User: The target is acyl-CoA thioesterase from Ignavibacteriota bacterium.

Target sequence: MYSVEYKVMFSDTDPGGIMFFANYFKIAHFAYEQFFASFNLKKNYFQNDEFVIPIINSNGDFKAPVKFGDTIICGVFVEKIGTTSFTLNYELLVNDRIAAEIKTTHVFVKKSDFKKAELPEDLKECLKQHSI

Starting nanobody, numbered sequentially along the chain: QVQLQESGGGLVQAGGSLRLSCAASGTDIDSHRMGWYRQAPGKEREFVATISGSGGKYYADSVKGRFTISRDNAKNTVYLQMNSLKPEDTAVYYCAVATFTPNSNYPRAAYWGQGTQVTVSS

Co-folded model of the target and the binder:
Amino acid sequence: MYSVEYKVMFSDTDPGGIMFFANYFKIAHFAYEQFFASFNLKKNYFQNDEFVIPIINSNGDFKAPVKFGDTIICGVFVEKIGTTSFTLNYELLVNDRIAAEIKTTHVFVKKSDFKKAELPEDLKECLKQHSI
Amino acid sequence: QVQLQESGGGLVQAGGSLRLSCAASGTDIDSHRMGWYRQAPGKEREFVATISGSGGKYYADSVKGRFTISRDNAKNTVYLQMNSLKPEDTAVYYCAVATFTPNSNYPRAAYWGQGTQVTVSS
Repeated sequence: MYSVEYKVMFSDTDPGGIMFFANYFKIAHFAYEQFFASFNLKKNYFQNDEFVIPIINSNGDFKAPVKFGDTIICGVFVEKIGTTSFTLNYELLVNDRIAAEIKTTHVFVKKSDFKKAELPEDLKECLKQHSI
Repeated sequence: QVQLQESGGGLVQAGGSLRLSCAASGTDIDSHRMGWYRQAPGKEREFVATISGSGGKYYADSVKGRFTISRDNAKNTVYLQMNSLKPEDTAVYYCAVATFTPNSNYPRAAYWGQGTQVTVSS
């Protein structure tokens, strides 16, 4: 399991002073980018000529309000590894309580024709190590 | 203040079963990721099982298929059903409120219970 810290900024909140829901997805995606960076793989799967990893589905469950000045600890969990896809679960904690749960489903795709491709073995092995 | 009290440990023959309970007070368990850890004599505390706020369950490889984590939010209690017990499962078992260490690949606890002894005789 991998995790990152994020300090809630004024610009993340709505007029009522609580986190605007869409920013939970932005924070989760930040955690995802850091998670992949932690693999120390030779290939940069976010920026290369051959492949792209689009998100094809996302879900959010918002369990408690998050306010300006709160510190989020976002844990990243690998829920599922398919042949061409993987699903990540994100738990966003404030003061050790779950404030939100986010899920994203990612598909490995060739840039040349936008068709699904098998997950590379190096990426798949890193994902397996974080499934528990 | 958060308090966790484990129960249900004891002596059992190899191949037997035990059910551990963890009663929580000072917080609602559905607001947390809950977990079980264990510590054998002379060894480091190791992860056993965890359950998310949404009910997603994860297990250490050594217990997968034999142990089941569950919770009852109405009773504010987390359970560990341990089947097909082996002498290697002998340890003090701890209930925990999980948290995360930024830039770390291992779970850790915000709060620990006092532990309950499980002894599996051969």

Reply: Every structure and effect here is predicted, and none rests on measured binding.

User: Rank Asn105Ser + Pro107Phe against the starting design: which binds more strongly?

Reply: The variant is predicted to be stronger and becomes the working design. In CDR3, Ser105 trades a hydrogen bond with target His130 for one with the Met1 backbone. Phe107 keeps proline's contact with Met1 and reaches target Phe77 too. That added aromatic packing may outweigh contacts lost elsewhere, though neither substitution is isolated.

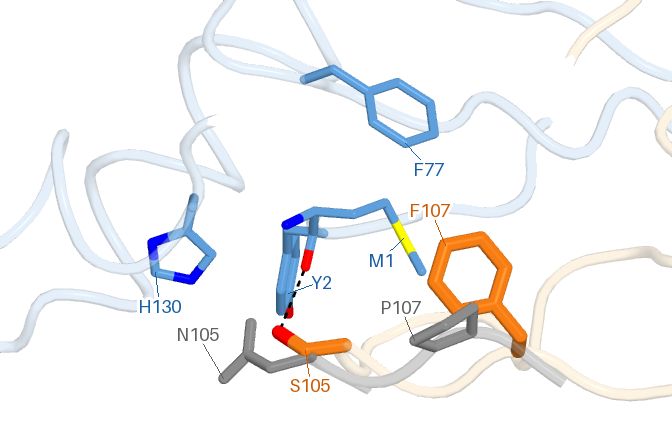
Asn105Ser + Pro107Phe near target Met1, Phe77 and His130, with old side chains gray, new ones orange and target residues blue. In every panel, a dashed line is a polar contact in that particular model; some don't hold up in repeat predictions, and the text doesn't count them.

User: What is the expected effect of Tyr58Met + Tyr111Asn?

Reply: Binding is expected to fall sharply. Met58 in CDR2 still meets target Phe77 and Ile132, and Asn111 in CDR3 gives up only a glancing contact with target Asp96. The contacts don't explain so large a drop.

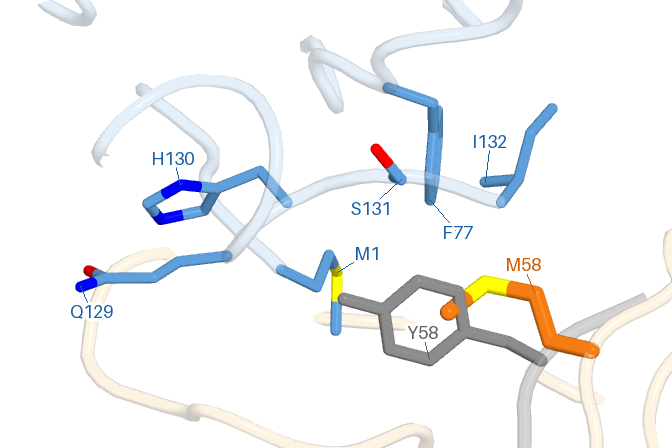
Tyr58Met near target Phe77 and Ile132.

User: Does Tyr58Leu + Pro102Leu damage the interface?

Reply: Yes, predicted binding suffers. Leu58 keeps target Ile132 but loses Phe77. In CDR3, Leu102 leaves target Ile73 to lie along Ser3, Val4 and Glu5, and binder Asn103 loses its backbone bond to Ser3. New CDR2 hydrogen bonds to target Glu101 apparently don't compensate.

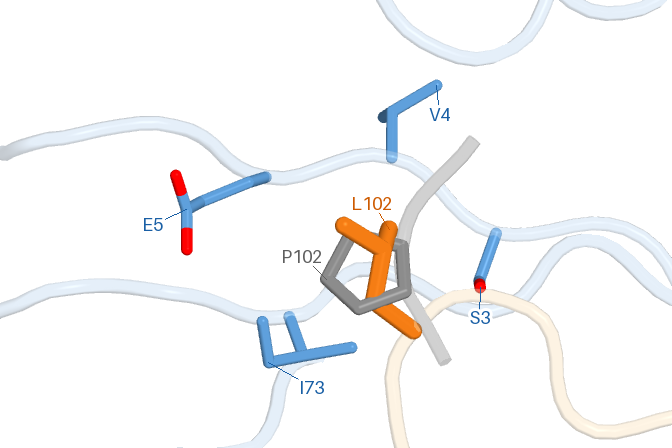
Pro102Leu near target Ser3, Val4, Glu5 and Ile73.

User: Does Thr27Ser + Phe107Gly retain, exceed or fall short of the working design's binding?

Reply: It is predicted to fall far short, with no reliable binding position. Thr27 in CDR1 hydrogen-bonds to target Arg97 in the working design, while Phe107 covers target Met1 and Phe77. Glycine removes that ring and loosens the loop, a plausible but unproven cause.

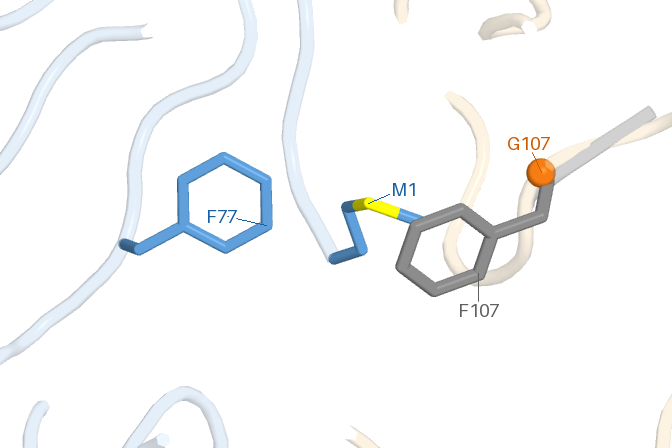
Phe107Gly near target Met1 and Phe77.

User: Claim: Ser52Thr + Ser104Gln is a better binder. Agree or disagree?

Reply: Disagree; it is predicted to bind much worse, and its placement is uncertain. Ser52 in CDR2 only brushes target Glu91, and Ser104 in CDR3 bonds backbone to backbone with target Ser3. Either larger side chain might crowd its loop.

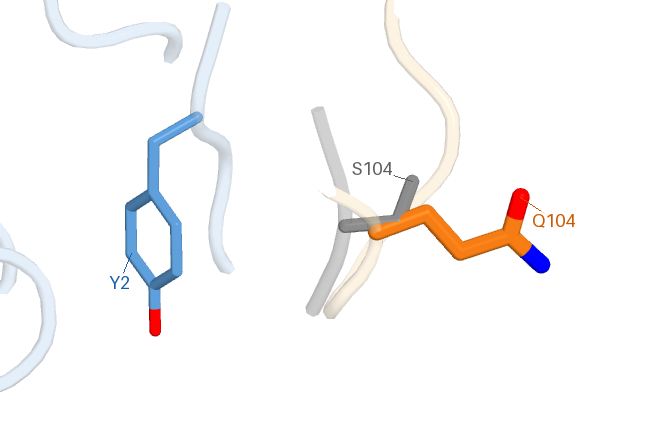
Ser104Gln near target Tyr2.

User: Which is stronger, Asp30Ser + His32Tyr or the working design?

Reply: The variant appears stronger in the prediction, and both CDR1 substitutions carry forward. His32 touches target Arg97 and bonds to the Asp96 backbone; the larger Tyr32 rests against both and hydrogen-bonds to Arg97. Ser30 drops a faint contact with target Ile98, so the ring seems the likelier contributor.

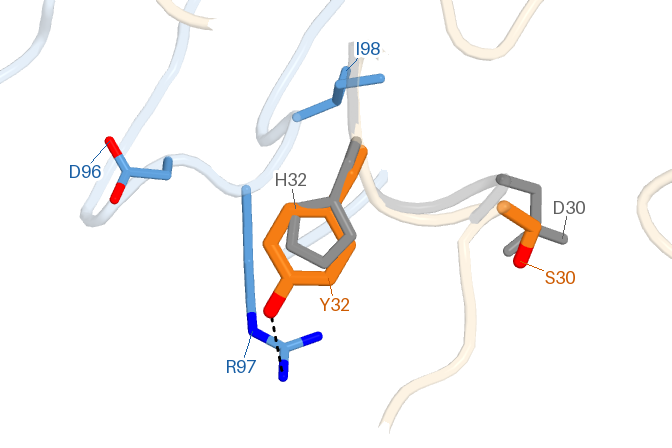
Asp30Ser + His32Tyr near target Asp96, Arg97 and Ile98.

User: What should Gly53Arg + Tyr58Ala + Pro102Phe do to binding?

Reply: It is expected to diminish it greatly, leaving no dependable bound arrangement. Arginine adds bulk where CDR2 skims target Glu91 and Ile98, alanine removes the ring touching target Phe77, and phenylalanine replaces the rigid proline beside target Glu5 and Ile73. Any could be responsible.

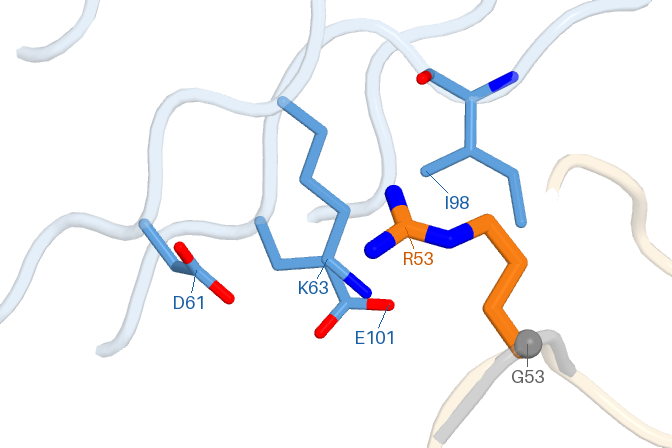
Gly53Arg laid onto the earlier design's pose, near target Lys63, Ile98 and Glu101.

User: Is Phe100Val + Asn103Gln harmful to the interface?

Reply: Yes, predicted binding suffers severely, and no convincing complex emerges. Phe100 in CDR3 nestles among target Met1, Ser3, Ile73, Gly75, Phe77 and Leu93, a largely hydrophobic patch that valine is probably too small to fill. Gln103 could also disturb the backbone bond to Ser3.

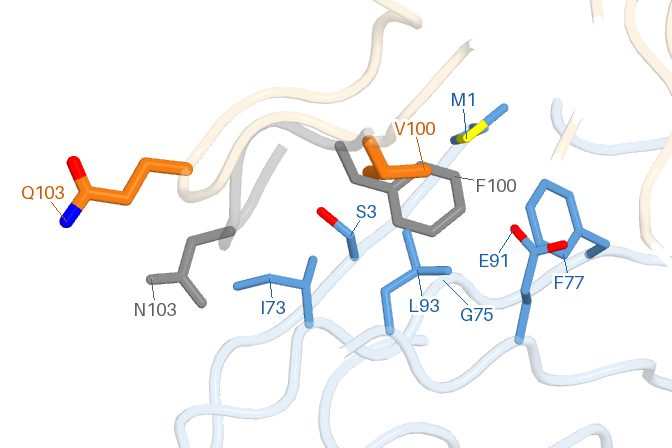
Phe100Val + Asn103Gln near target Met1, Ser3, Ile73, Phe77 and Leu93.

User: Does Gly56Leu + Ala98Val + Tyr106Arg match, exceed or trail the working design?

Reply: It exceeds it in predicted binding and becomes the working design. Gly56 in CDR2 has no steady partner, whereas leucine reaches target Asn89 and Ile132, plausibly burying more surface. In CDR3, positions 98 and 106 still only graze target Leu93 and Met1. Binder Phe100 regains target Cys74 and Glu91, while Tyr58 leaves Phe77.

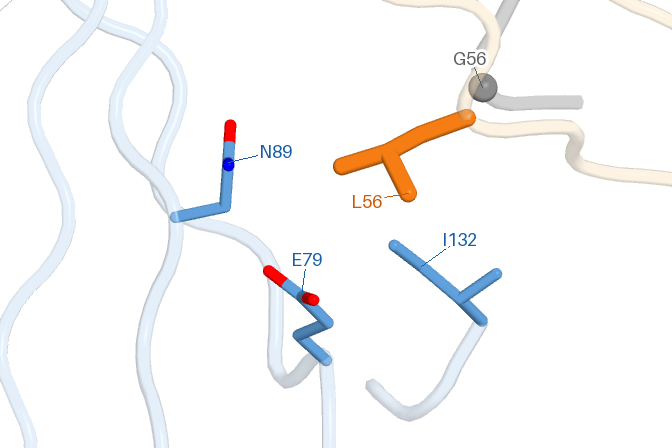
Gly56Leu near target Glu79, Asn89 and Ile132.

User: Claim: Tyr32Phe + Arg33Lys + Ser104Thr binds better. Do you agree?

Reply: No; predicted binding is about equal, so the working design stays. Phe32 keeps target Asp96 and Arg97, suggesting the hydroxyl is dispensable. Lys33 in CDR1 loses target Phe77 but preserves the salt bridge to Glu91, and Thr104 keeps the backbone bond to target Ser3.

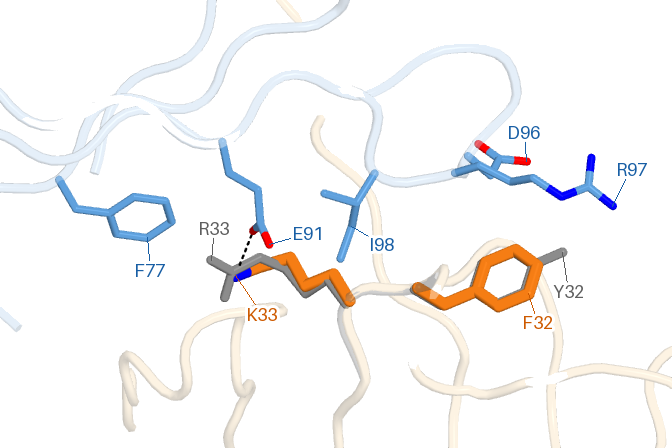
Tyr32Phe + Arg33Lys near target Phe77, Glu91, Asp96 and Arg97.

User: How does Thr101Ser + Pro102Ser rank against the working design?

Reply: The working design is predicted to bind more strongly. Ser101 keeps its backbone bond to target Ser3, but Ser102 exchanges packing against target Glu5 and Ile73 for a hydrogen bond to Glu5. Binder Asn103 and Ser104 lose their backbone bonds to Ser3, perhaps because proline no longer shapes the loop.

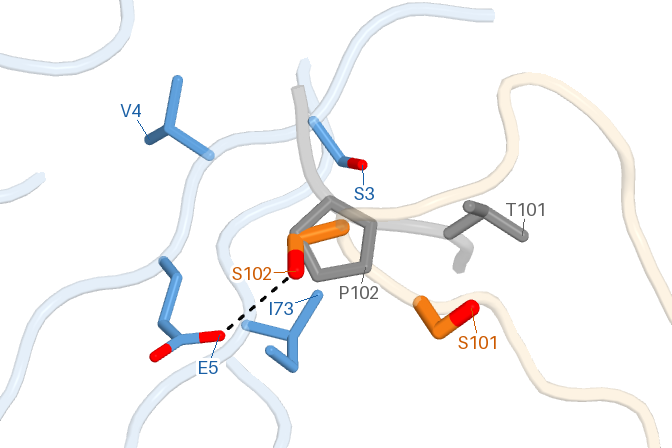
Thr101Ser + Pro102Ser near target Ser3, Glu5 and Ile73.

User: What effect is expected from Leu56Tyr + Phe100Trp + Pro102Thr?

Reply: A large loss of predicted binding. Tyr56 adds target Phe77 and a hydrogen bond to Glu79, and Trp100 hydrogen-bonds to target Glu91. However, Thr102 loses target Ile73, and binder Arg33 and Phe107 both lose Phe77. The bigger rings may displace useful neighbours.

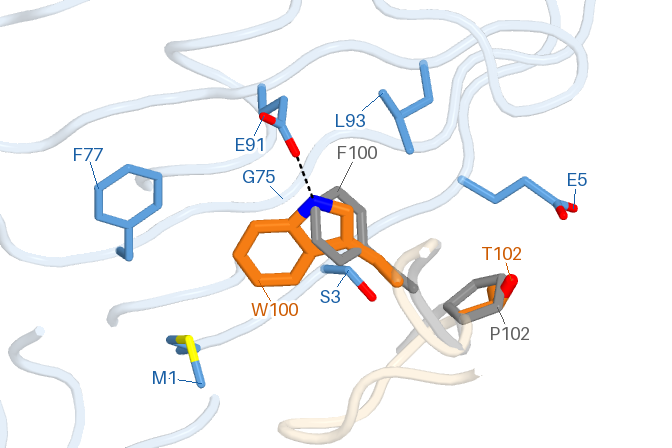
Phe100Trp + Pro102Thr near target Ser3, Glu5, Phe77 and Glu91.

User: Does Tyr32Val + Pro102Tyr hurt the interface?

Reply: Yes, binding is predicted to suffer heavily. Val32 keeps target Arg97 but no longer spans to Asp96. Tyr102 keeps target Glu5 but loses Ile73, and the backbone bonds from binder Asn103 and Ser104 to target Ser3 disappear again.

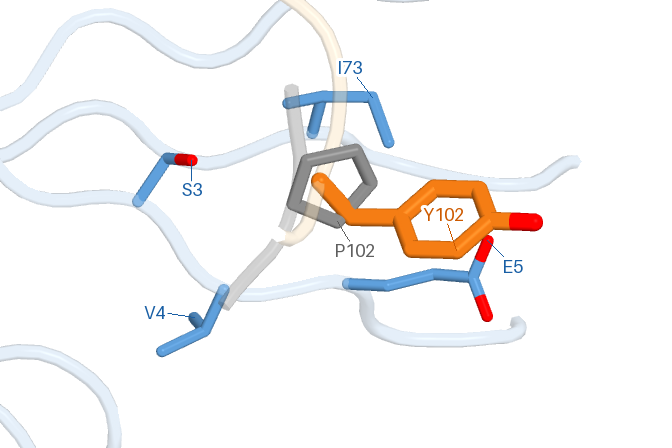
Pro102Tyr near target Ser3, Glu5 and Ile73.

User: Does Tyr32Ala + Tyr58His retain the working design's binding, exceed it or fall short?

Reply: It falls short in the prediction. Ala32 loses target Asp96 and Arg97 and merely grazes Ile98. His58 keeps target Ile132 and adds Phe77, so the missing ring at 32 is the likelier cause.

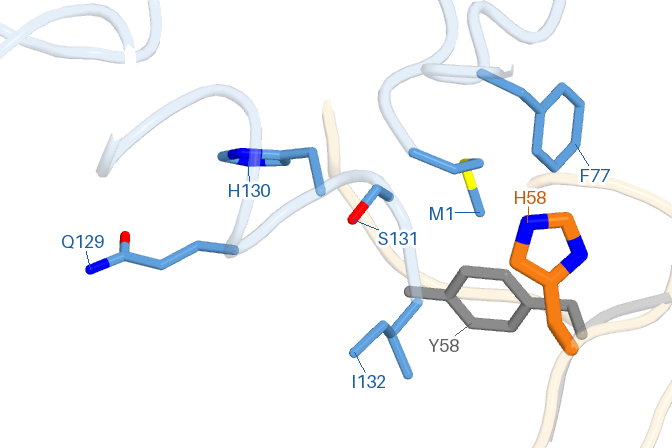
Tyr58His near target Phe77 and Ile132.

User: Claim: Ser30Leu + Ser104Thr + Tyr111Asp improves binding. Agree or disagree?

Reply: Disagree; it is predicted to be about equal and isn't carried forward. Leu30, like serine, only brushes target Ile98, and Thr104 preserves the bond to target Ser3. Asp111 sheds a marginal contact with target Asp96. That tolerance hints that Tyr58Met drove the loss seen alongside Tyr111Asn.

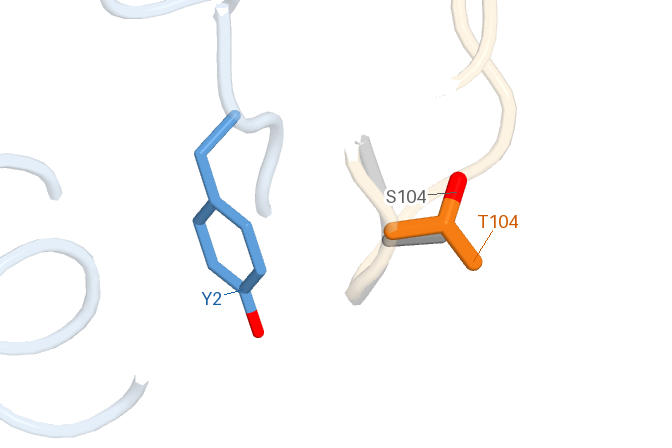
Ser104Thr near target Tyr2.

User: Which binds more strongly, Pro102Gln + Ser104Ile or the working design?

Reply: The working design, by a wide predicted margin. Gln102 keeps target Glu5 but swaps Ile73 for Val4. Ile104 just skims target Met1, and both it and binder Asn103 lose their backbone bonds to Ser3, suggesting the loop shifts away from that strand.

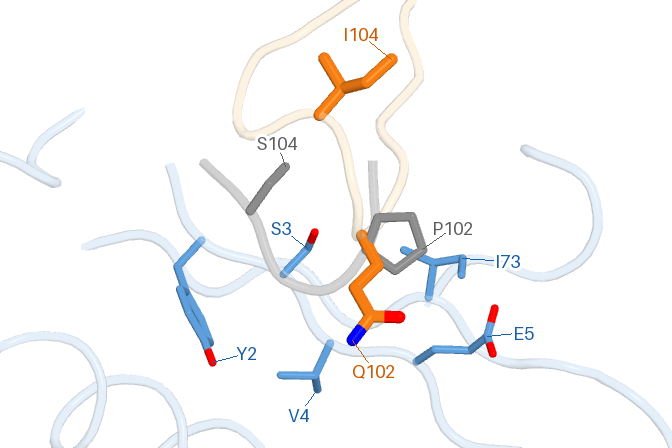
Pro102Gln + Ser104Ile near target Tyr2, Ser3, Glu5 and Ile73.

User: Which design comes out best overall?

Reply: The one carrying Asp30Ser + His32Tyr + Gly56Leu + Ala98Val + Asn105Ser + Tyr106Arg + Pro107Phe. It is predicted to bind far better than the start, with a confidently modelled interface.

Final sequence: QVQLQESGGGLVQAGGSLRLSCAASGTDISSYRMGWYRQAPGKEREFVATISGSGLKYYADSVKGRFTISRDNAKNTVYLQMNSLKPEDTAVYYCAVVTFTPNSSRFRAAYWGQGTQVTVSS

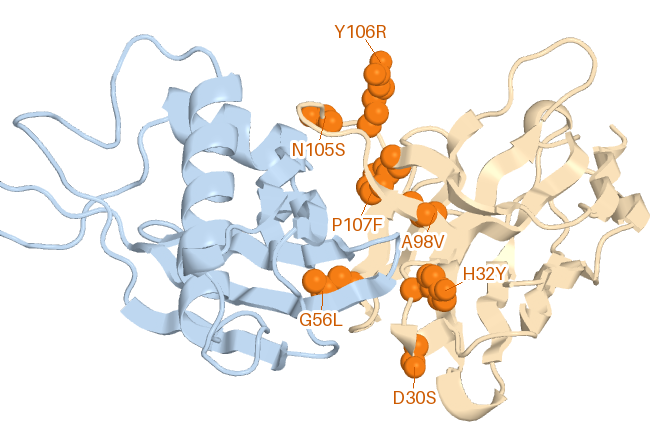
The whole final complex, with the target pale blue, the binder pale orange and side chains that differ from the start as orange spheres.

User: What does this target want from a binder?

Reply: The predictions favor a CDR3 that sets Phe100 into the hydrophobic patch around target Ile73, Phe77 and Leu93, lays Phe107 over Met1 and Phe77, and pairs its backbone with Ser3. Pro102 and a small serine or threonine at 104 appear to support that pairing.

In CDR1, they favor an aromatic ring at 32 against target Asp96 and Arg97, and a positive charge at 33 for Glu91. In CDR2, they favor Leu56 and Tyr58 beside target Ile132. Binder positions 30 and 111 look more tolerant.

They disfavor replacing Pro102 or Tyr58, resizing Phe100, shrinking the rings at 32 or 107, and adding much bulk at 104, even when new hydrogen bonds appear. Since every step combines substitutions, these preferences for single positions remain inferences.